Researcher: The target is an RNA-binding protein from Cytophagales, or possibly one domain of it, and the binder is a nanobody, each numbered sequentially along its chain.

Target: MEKFTLQKDEDFIQLNDLMKVLNWVGSGGEAKQIILSEQVTVNGSIEMRVRRKLHSGDKVQWGDLSAEIS

Starting nanobody: QVQLQESGGGLVQPGGSLRLSCSASGSTISGYSMGWYRQALGKQRELVANINSRGKIYYIDSVKGRFTISRDNAKNMVYLQMNSLKPEDTAVYFCNALDDRPRVNERRSLYWGQGTQVTVSS

A model of the two together, with the target as the first chain:
């Protein structure tokens, strides 16, 4: 589980952007394909919203990759 | 396929500077998204900076204005220039690489280096 720290003046990061900046995917299109294929969970539930806002305390899982927002 | 080796870590005083290097072998990095991460003792590994294959850069807020990520594709190198270092920057620093070229038929692998220690202490 890695930690992702939100920017000081931002309350969230979008799920697709998180996956790109953590080098989980090579593009936003790839993130979209993975999310819409029901491969990603947020807080234990399948997430299908590509631009899901992730706030401090949210946990994201895709296979062996996981991150906690702080 | 891709092997990554970090170098340039060390002990510095607060306010000092270090330049980390990430040397890649086995493949050119020109099609890779490259990242720097750090892990302090007893903490989770965290993103510091990322530079994709087209040169788009992301920094976490705590390093903005102090750290600069750059790449030299001709030398197969990625760098992290760290200025104005603080004790909070003390960690093992890792680089990683993801092939971010448009490939619909291949799984992507995320490659990691072994890390280099940075210690900021008086």

Modeller: All the structures and binding effects here come from computation rather than measurement.

Researcher: What does N52R do in the nanobody's CDR2?

Modeller: Predicted affinity rises. N52 has no lasting contact with the target, whereas R52 hydrogen-bonds to the backbone of target K20 and G26. Arginine is long and has several hydrogen-bond donors, which probably lets it reach carbonyls that asparagine cannot. Binder D61 also gains a hydrogen bond to the target's K8 backbone. R52 is carried forward.

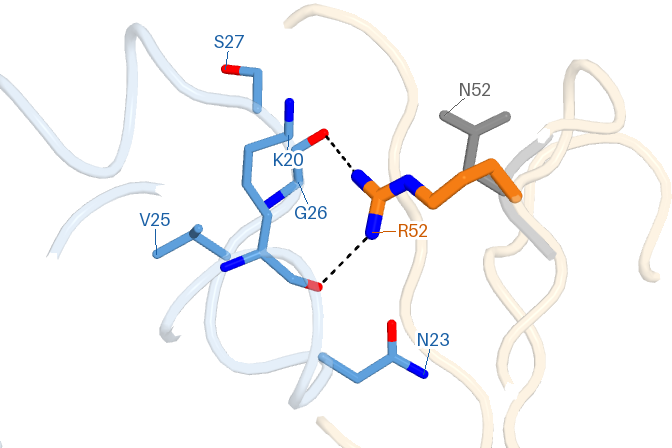
N52R beside target K20, N23, V25, G26 and S27, with the old side chain in gray, the new one in orange and target residues in blue. Throughout, dashed lines are the polar contacts of just the one model drawn; some don't hold up in repeat predictions, and the text doesn't count them.

Researcher: And Y58H, also in CDR2?

Modeller: It ranks worse than the best design so far. Y58 rests against target F4 and V21 and hydrogen-bonds to target Q7, while histidine keeps only the V21 contact. The smaller, more polar ring seems unable to cover the hydrophobic patch and reach Q7, so tyrosine stays.

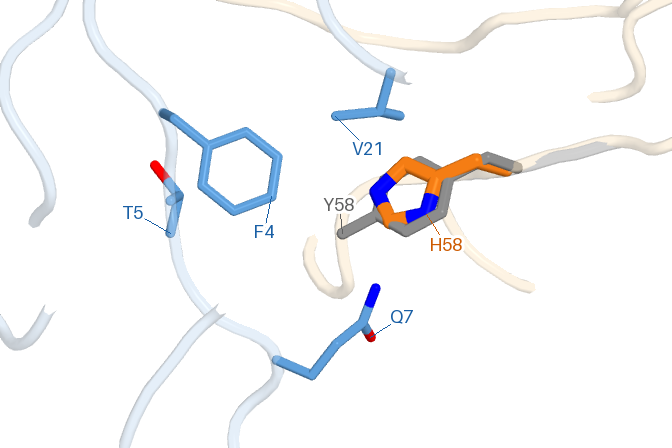
Y58H with target F4, T5, Q7 and V21.

Researcher: How does the CDR3 pair N96G/N105T fare?

Modeller: It is expected to be a much weaker binder, and no reliable bound arrangement emerges. Binder N96 hydrogen-bonds to target N23, which a glycine has no side chain to do, while binder N105 only brushes target Q33. That makes N96G the likelier cause, though the two are not separated. Neither is kept.

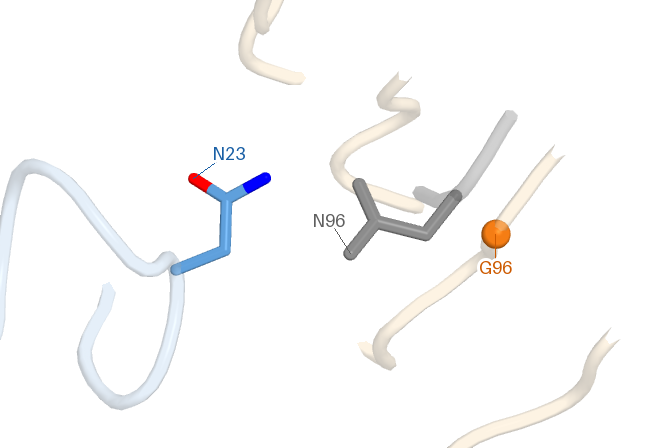
N96G with target N23.

Researcher: What about Y58L?

Modeller: That is predicted to destabilize the complex greatly, leaving its geometry uncertain. Leucine is hydrophobic, but it lacks the flat ring that tyrosine lays against target F4 and V21, and it cannot hydrogen-bond to target Q7. Taken with histidine, this suggests the site favors a large aromatic with a polar tip.

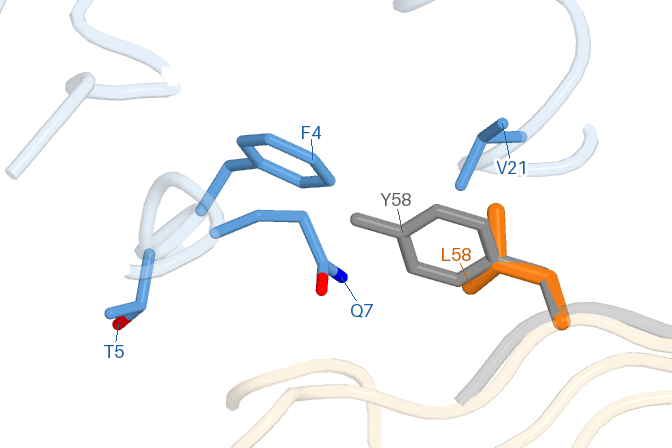
Y58L laid onto the earlier design's pose, with target F4, T5, Q7 and V21.

Researcher: What happens with L98I in CDR3?

Modeller: This design ranks better. Leucine touches target N23 and V25, and isoleucine keeps both while adding G26. Branching closer to the backbone may fit this target loop more snugly. Elsewhere, binder Q44 gains packing with target E2 and binder Y58 with target Q7, although binder R108 loses packing with target G26 and E30. I98 joins R52 in the best design so far.

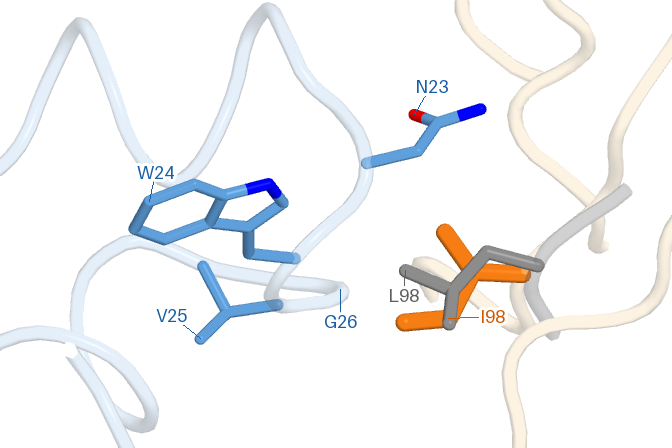
L98I with target N23, W24, V25 and G26.

Researcher: And S33G in CDR1?

Modeller: Predicted affinity falls sharply. S33 hydrogen-bonds to target N23 through both its backbone and its side chain, but glycine hardly meets that residue. Removing the hydroxyl and making the backbone more flexible could account for losing both interactions. The salt bridge from binder R45 to target E2 disappears too. Serine stays.

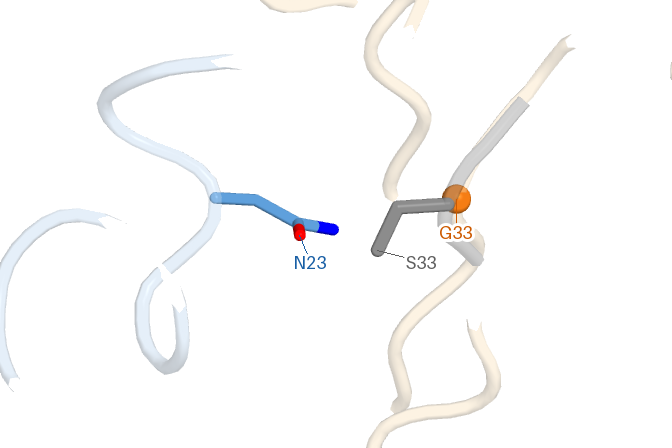
S33G with target N23.

Researcher: What does D100Q do in CDR3?

Modeller: It is expected to reduce affinity. Like aspartate, glutamine sits against target G26, and it adds a hydrogen bond to that residue's backbone. Binder I98 gains target W24 but loses G26, and binder R108 regains packing with target E30, while binder Q44 and R45 lose their contacts with target E2. These losses may outweigh the new bond, so D100 remains.

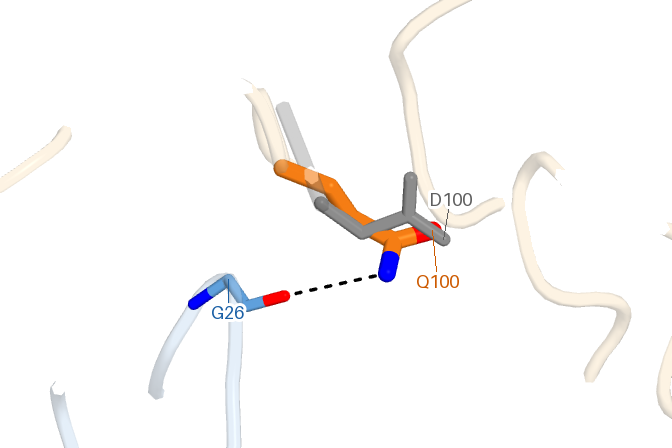
D100Q with target G26.

Researcher: How does I98E compare?

Modeller: It ranks far worse, and the nanobody can no longer be placed with confidence. Isoleucine offers a nonpolar surface to target N23, V25 and G26. Glutamate would probably have to shed water there with no positive partner to compensate, so the mutation is dropped.

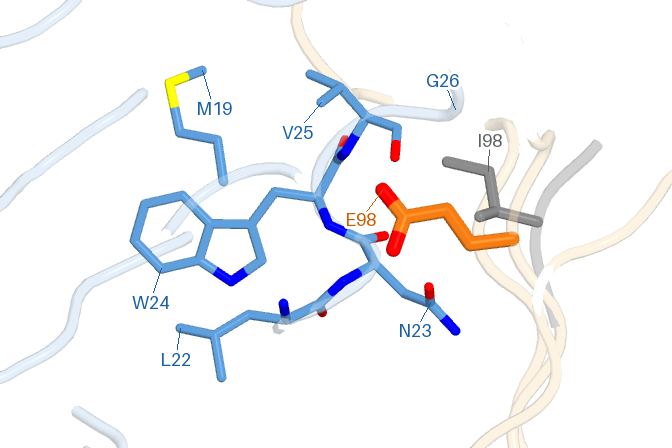
I98E laid onto the earlier design's pose, with target M19, L22, N23, W24, V25 and G26.

Researcher: What about N50Y/R107I, spanning CDR2 and CDR3?

Modeller: The pair is predicted to destabilize the complex severely, with no dependable binding geometry. Binder N50 hydrogen-bonds to target N23, and a bulky tyrosine could both break that bond and crowd the site. Binder R107 only grazes target E30, I34, Q39 and W62. I suspect N50Y, but this design cannot apportion the effect, and both are set aside.

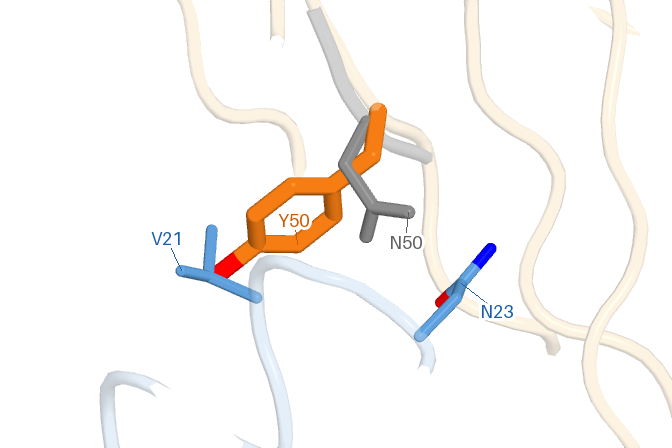
N50Y laid onto the earlier design's pose, with target V21 and N23.

Researcher: And I98M?

Modeller: Methionine is expected to give a weaker binder, although it touches the same target N23, V25 and G26. Binder R45, L47 and R108 gain contacts with target E2, K3 and E30 respectively, while binder Q44 and Y58 lose packing with target E2 and Q7. This exchange does not clearly explain the result. Methionine's flexibility may carry a cost, and isoleucine stays.

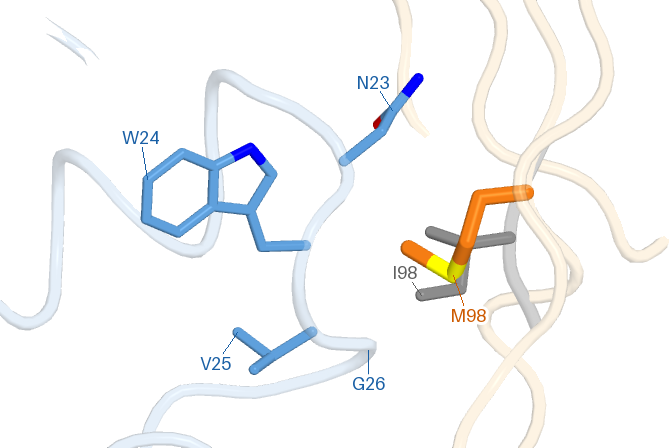
I98M with target N23, W24, V25 and G26.

Researcher: What does R107I/R108K do in CDR3?

Modeller: Together they are expected to enhance affinity. Binder K108 preserves arginine's salt bridge to target E30 and also packs against that glutamate. At binder position 107, arginine's glancing contacts give way to a light touch on target W62. Closer packing at E30 may help, but neither mutation can take the credit alone. Both are carried forward, and seeing I107 tolerated here adds to the suspicion on N50Y.

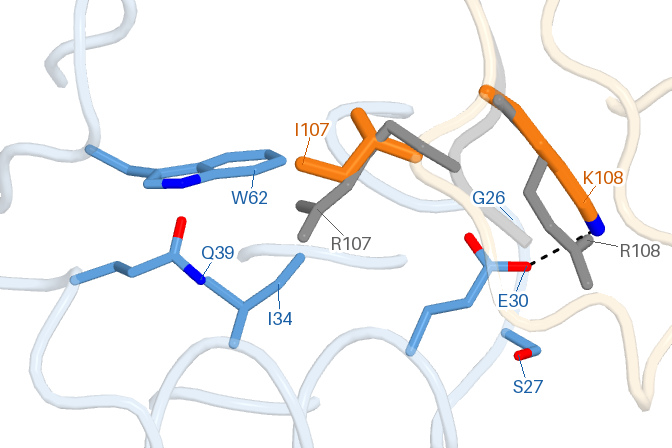
R107I/R108K with target G26, S27, E30, I34, Q39 and W62.

Researcher: And the nanobody's M34I, in CDR1?

Modeller: It ranks better and becomes the best design so far. Both side chains make only marginal contact with target N23, so the interface contacts do not explain the gain. This position usually faces a nanobody's core, where isoleucine might steady the loop bearing S33, but that is conjecture.

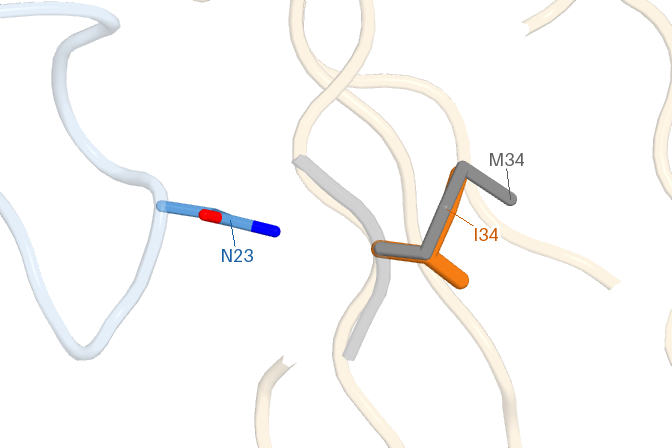
Binder M34I with target N23.

Researcher: How does Y59H/I98L, in CDR2 and CDR3, fare?

Modeller: Predicted affinity drops steeply. Binder H59 keeps tyrosine's backbone hydrogen bond to target Q7, while L98 holds target N23 and V25 but loses G26. Binder Y37 and L110 also lose packing with target L22 and N23, and binder Q44 loses a hydrogen bond to target E68. The interface seems to loosen in several places, and neither mutation is retained.

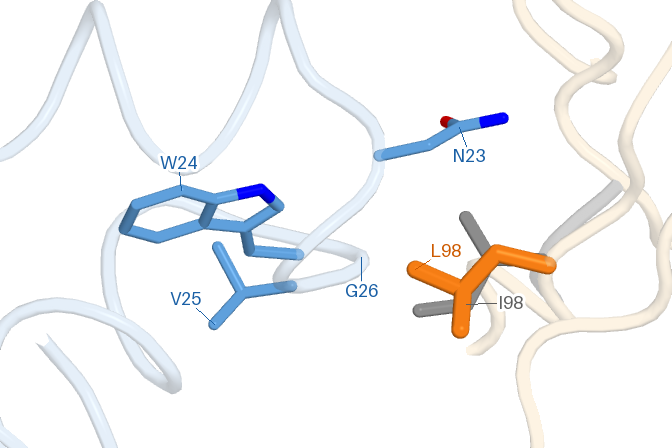
I98L with target N23, W24, V25 and G26.

Researcher: What about I98T?

Modeller: Threonine ranks worse. It branches like isoleucine but is smaller and more polar, and it touches only target N23, giving up V25 and G26. Branching alone appears insufficient without the hydrophobic bulk to span the loop.

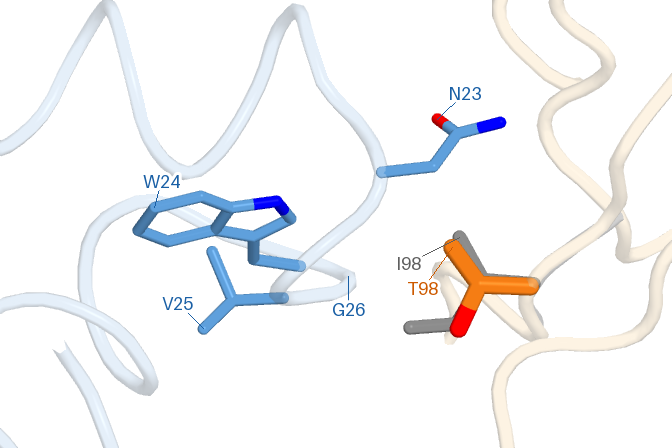
I98T with target N23, W24, V25 and G26.

Researcher: And I98L by itself?

Modeller: It is expected to weaken binding, so I98 stays. Leucine again misses target G26, binder Y37 and L110 again lose their packing with target L22 and N23, and binder R45 loses its salt bridge to target E2. The decline is smaller than with Y59H/I98L, which suggests that Y59H carries its own cost in that pair despite keeping its backbone bond.

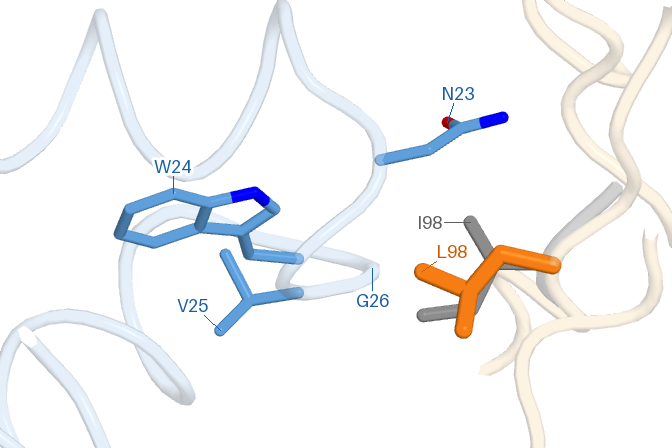
I98L on its own, with target N23, W24, V25 and G26.

Researcher: What happens with I98H/I107P in CDR3?

Modeller: The design ranks worse and is not kept. H98 touches target N23 and V25 but not G26. Binder I107 packs against target I34 in the best design so far, whereas proline makes no persistent contact. Binder R52 gains a hydrogen bond to target N23 as binder S33 loses one, and binder Y37 and K108 lose packing with target L22 and E30. Either mutation could contribute, since both give up nonpolar contact.

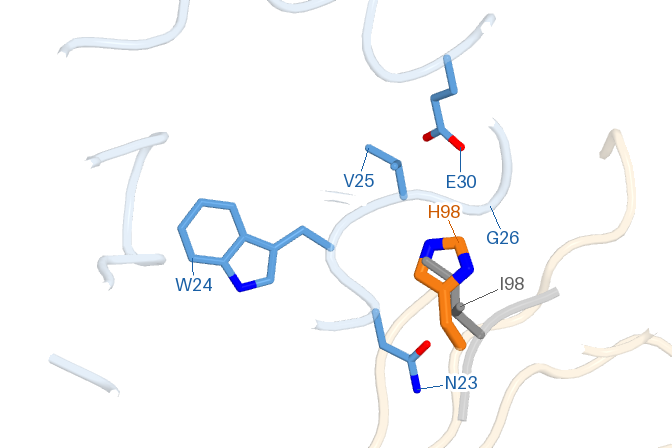
I98H with target N23, W24, V25, G26 and E30.

Researcher: And L110N, near the end of CDR3?

Modeller: Predicted affinity falls a long way. Leucine lies against target N23, and asparagine trades that packing for a hydrogen bond to the N23 backbone. Binder Q44 also loses its bond to target E68. The new bond probably does not repay the lost nonpolar cover and the cost of taking an amide out of water. L110 remains.

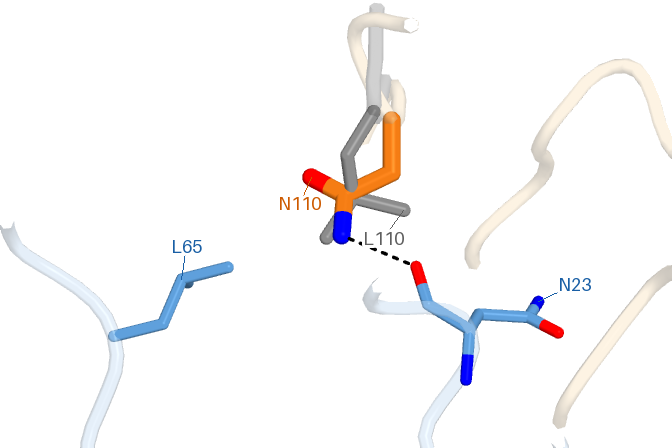
L110N with target N23 and L65.

Researcher: What does Y58L/D99Y do across CDR2 and CDR3?

Modeller: It is expected to be a far weaker binder, without a trustworthy bound structure. The tyrosine removed from position 58 packs with target F4, Q7 and V21 and hydrogen-bonds to Q7, while binder D99 scarcely contacts target G26. Y58L alone has a similar effect on an earlier design, so it may be enough here. D99Y does not rescue it, and its own effect is unknown.

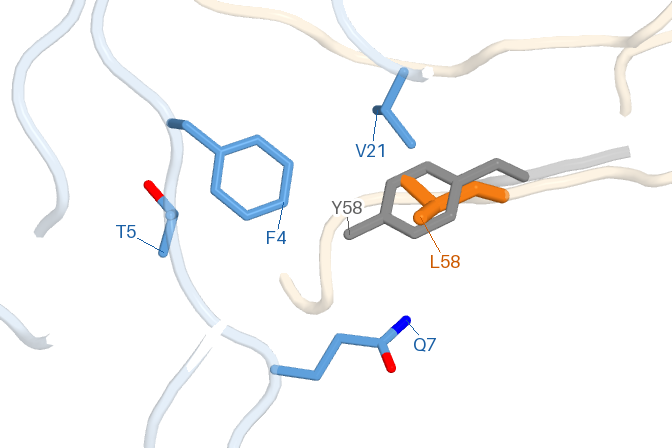
Y58L with target F4, T5, Q7 and V21.

Researcher: And N50Q/K108I, in the same two loops?

Modeller: That ranks much worse, with the binding arrangement unresolved. Glutamine keeps the amide of binder N50, but its extra length may misalign the hydrogen bond to target N23. Isoleucine cannot replace the salt bridge from binder K108 to target E30. Either change could be responsible, and neither is adopted.

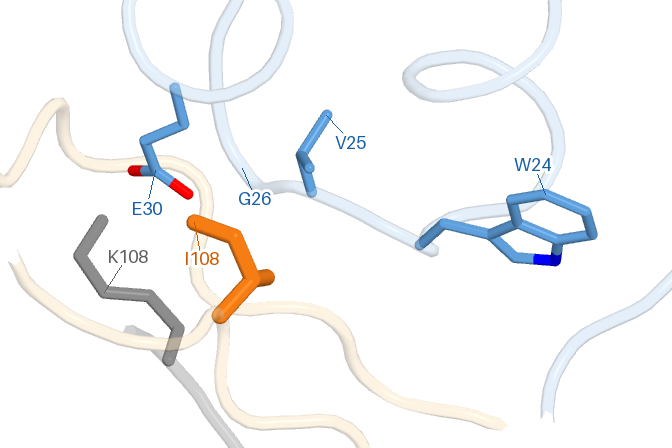
K108I laid onto the earlier design's pose, with target W24, V25, G26 and E30.

Researcher: Which design is best overall?

Modeller: The one carrying M34I/N52R/L98I/R107I/R108K. It ranks far better than the starting nanobody, and its interface is predicted with confidence.

Final nanobody: QVQLQESGGGLVQPGGSLRLSCSASGSTISGYSIGWYRQALGKQRELVANIRSRGKIYYIDSVKGRFTISRDNAKNMVYLQMNSLKPEDTAVYFCNAIDDRPRVNEIKSLYWGQGTQVTVSS

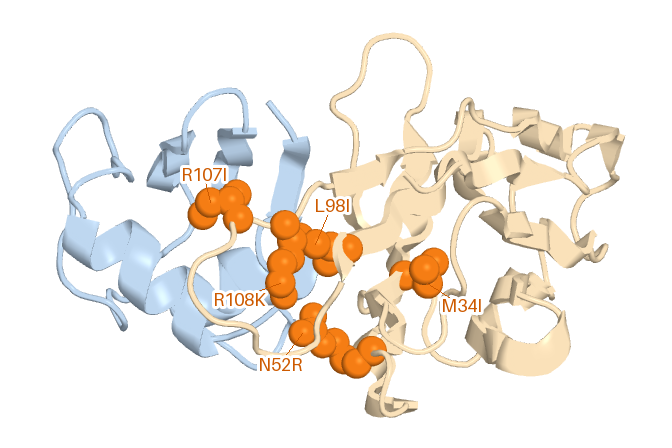
The whole final complex, with the target in pale blue, the binder in pale orange and side chains that differ from the start as orange spheres.

Researcher: What does this target want from a binder?

Modeller: The predictions favor surrounding target N23 with small hydrogen-bonding side chains, binder S33, N50 and N96, and with nonpolar packing from binder I98 and L110. The evidence for N50 and N96 is less direct because they change only in pairs. At binder position 98, isoleucine fits the target's N23 to G26 loop best of the residues tried, and arginine at binder position 52 reaches the backbone of target K20 and G26.

Target F4, Q7 and V21 favor tyrosine at binder position 58. Target E30 pairs with a positive charge at binder position 108, in the best design a lysine next to I107, which touches target I34. Isoleucine is also preferred at binder position 34, for unclear reasons. The nanobody's framework supplies much of the remaining interface, although no mutation tests it: Y37 and L47 meet target L22, Q44 to E46 meet target K3, and D61 and K64 meet target Q7.

The predictions argue against removing or enlarging the polar side chains around target N23, replacing binder Y58 with something smaller, or putting polar or charged residues at binder positions 98 and 110. They also warn against valuing a new hydrogen bond in isolation, since both D100Q and L110N add one and still lower predicted affinity.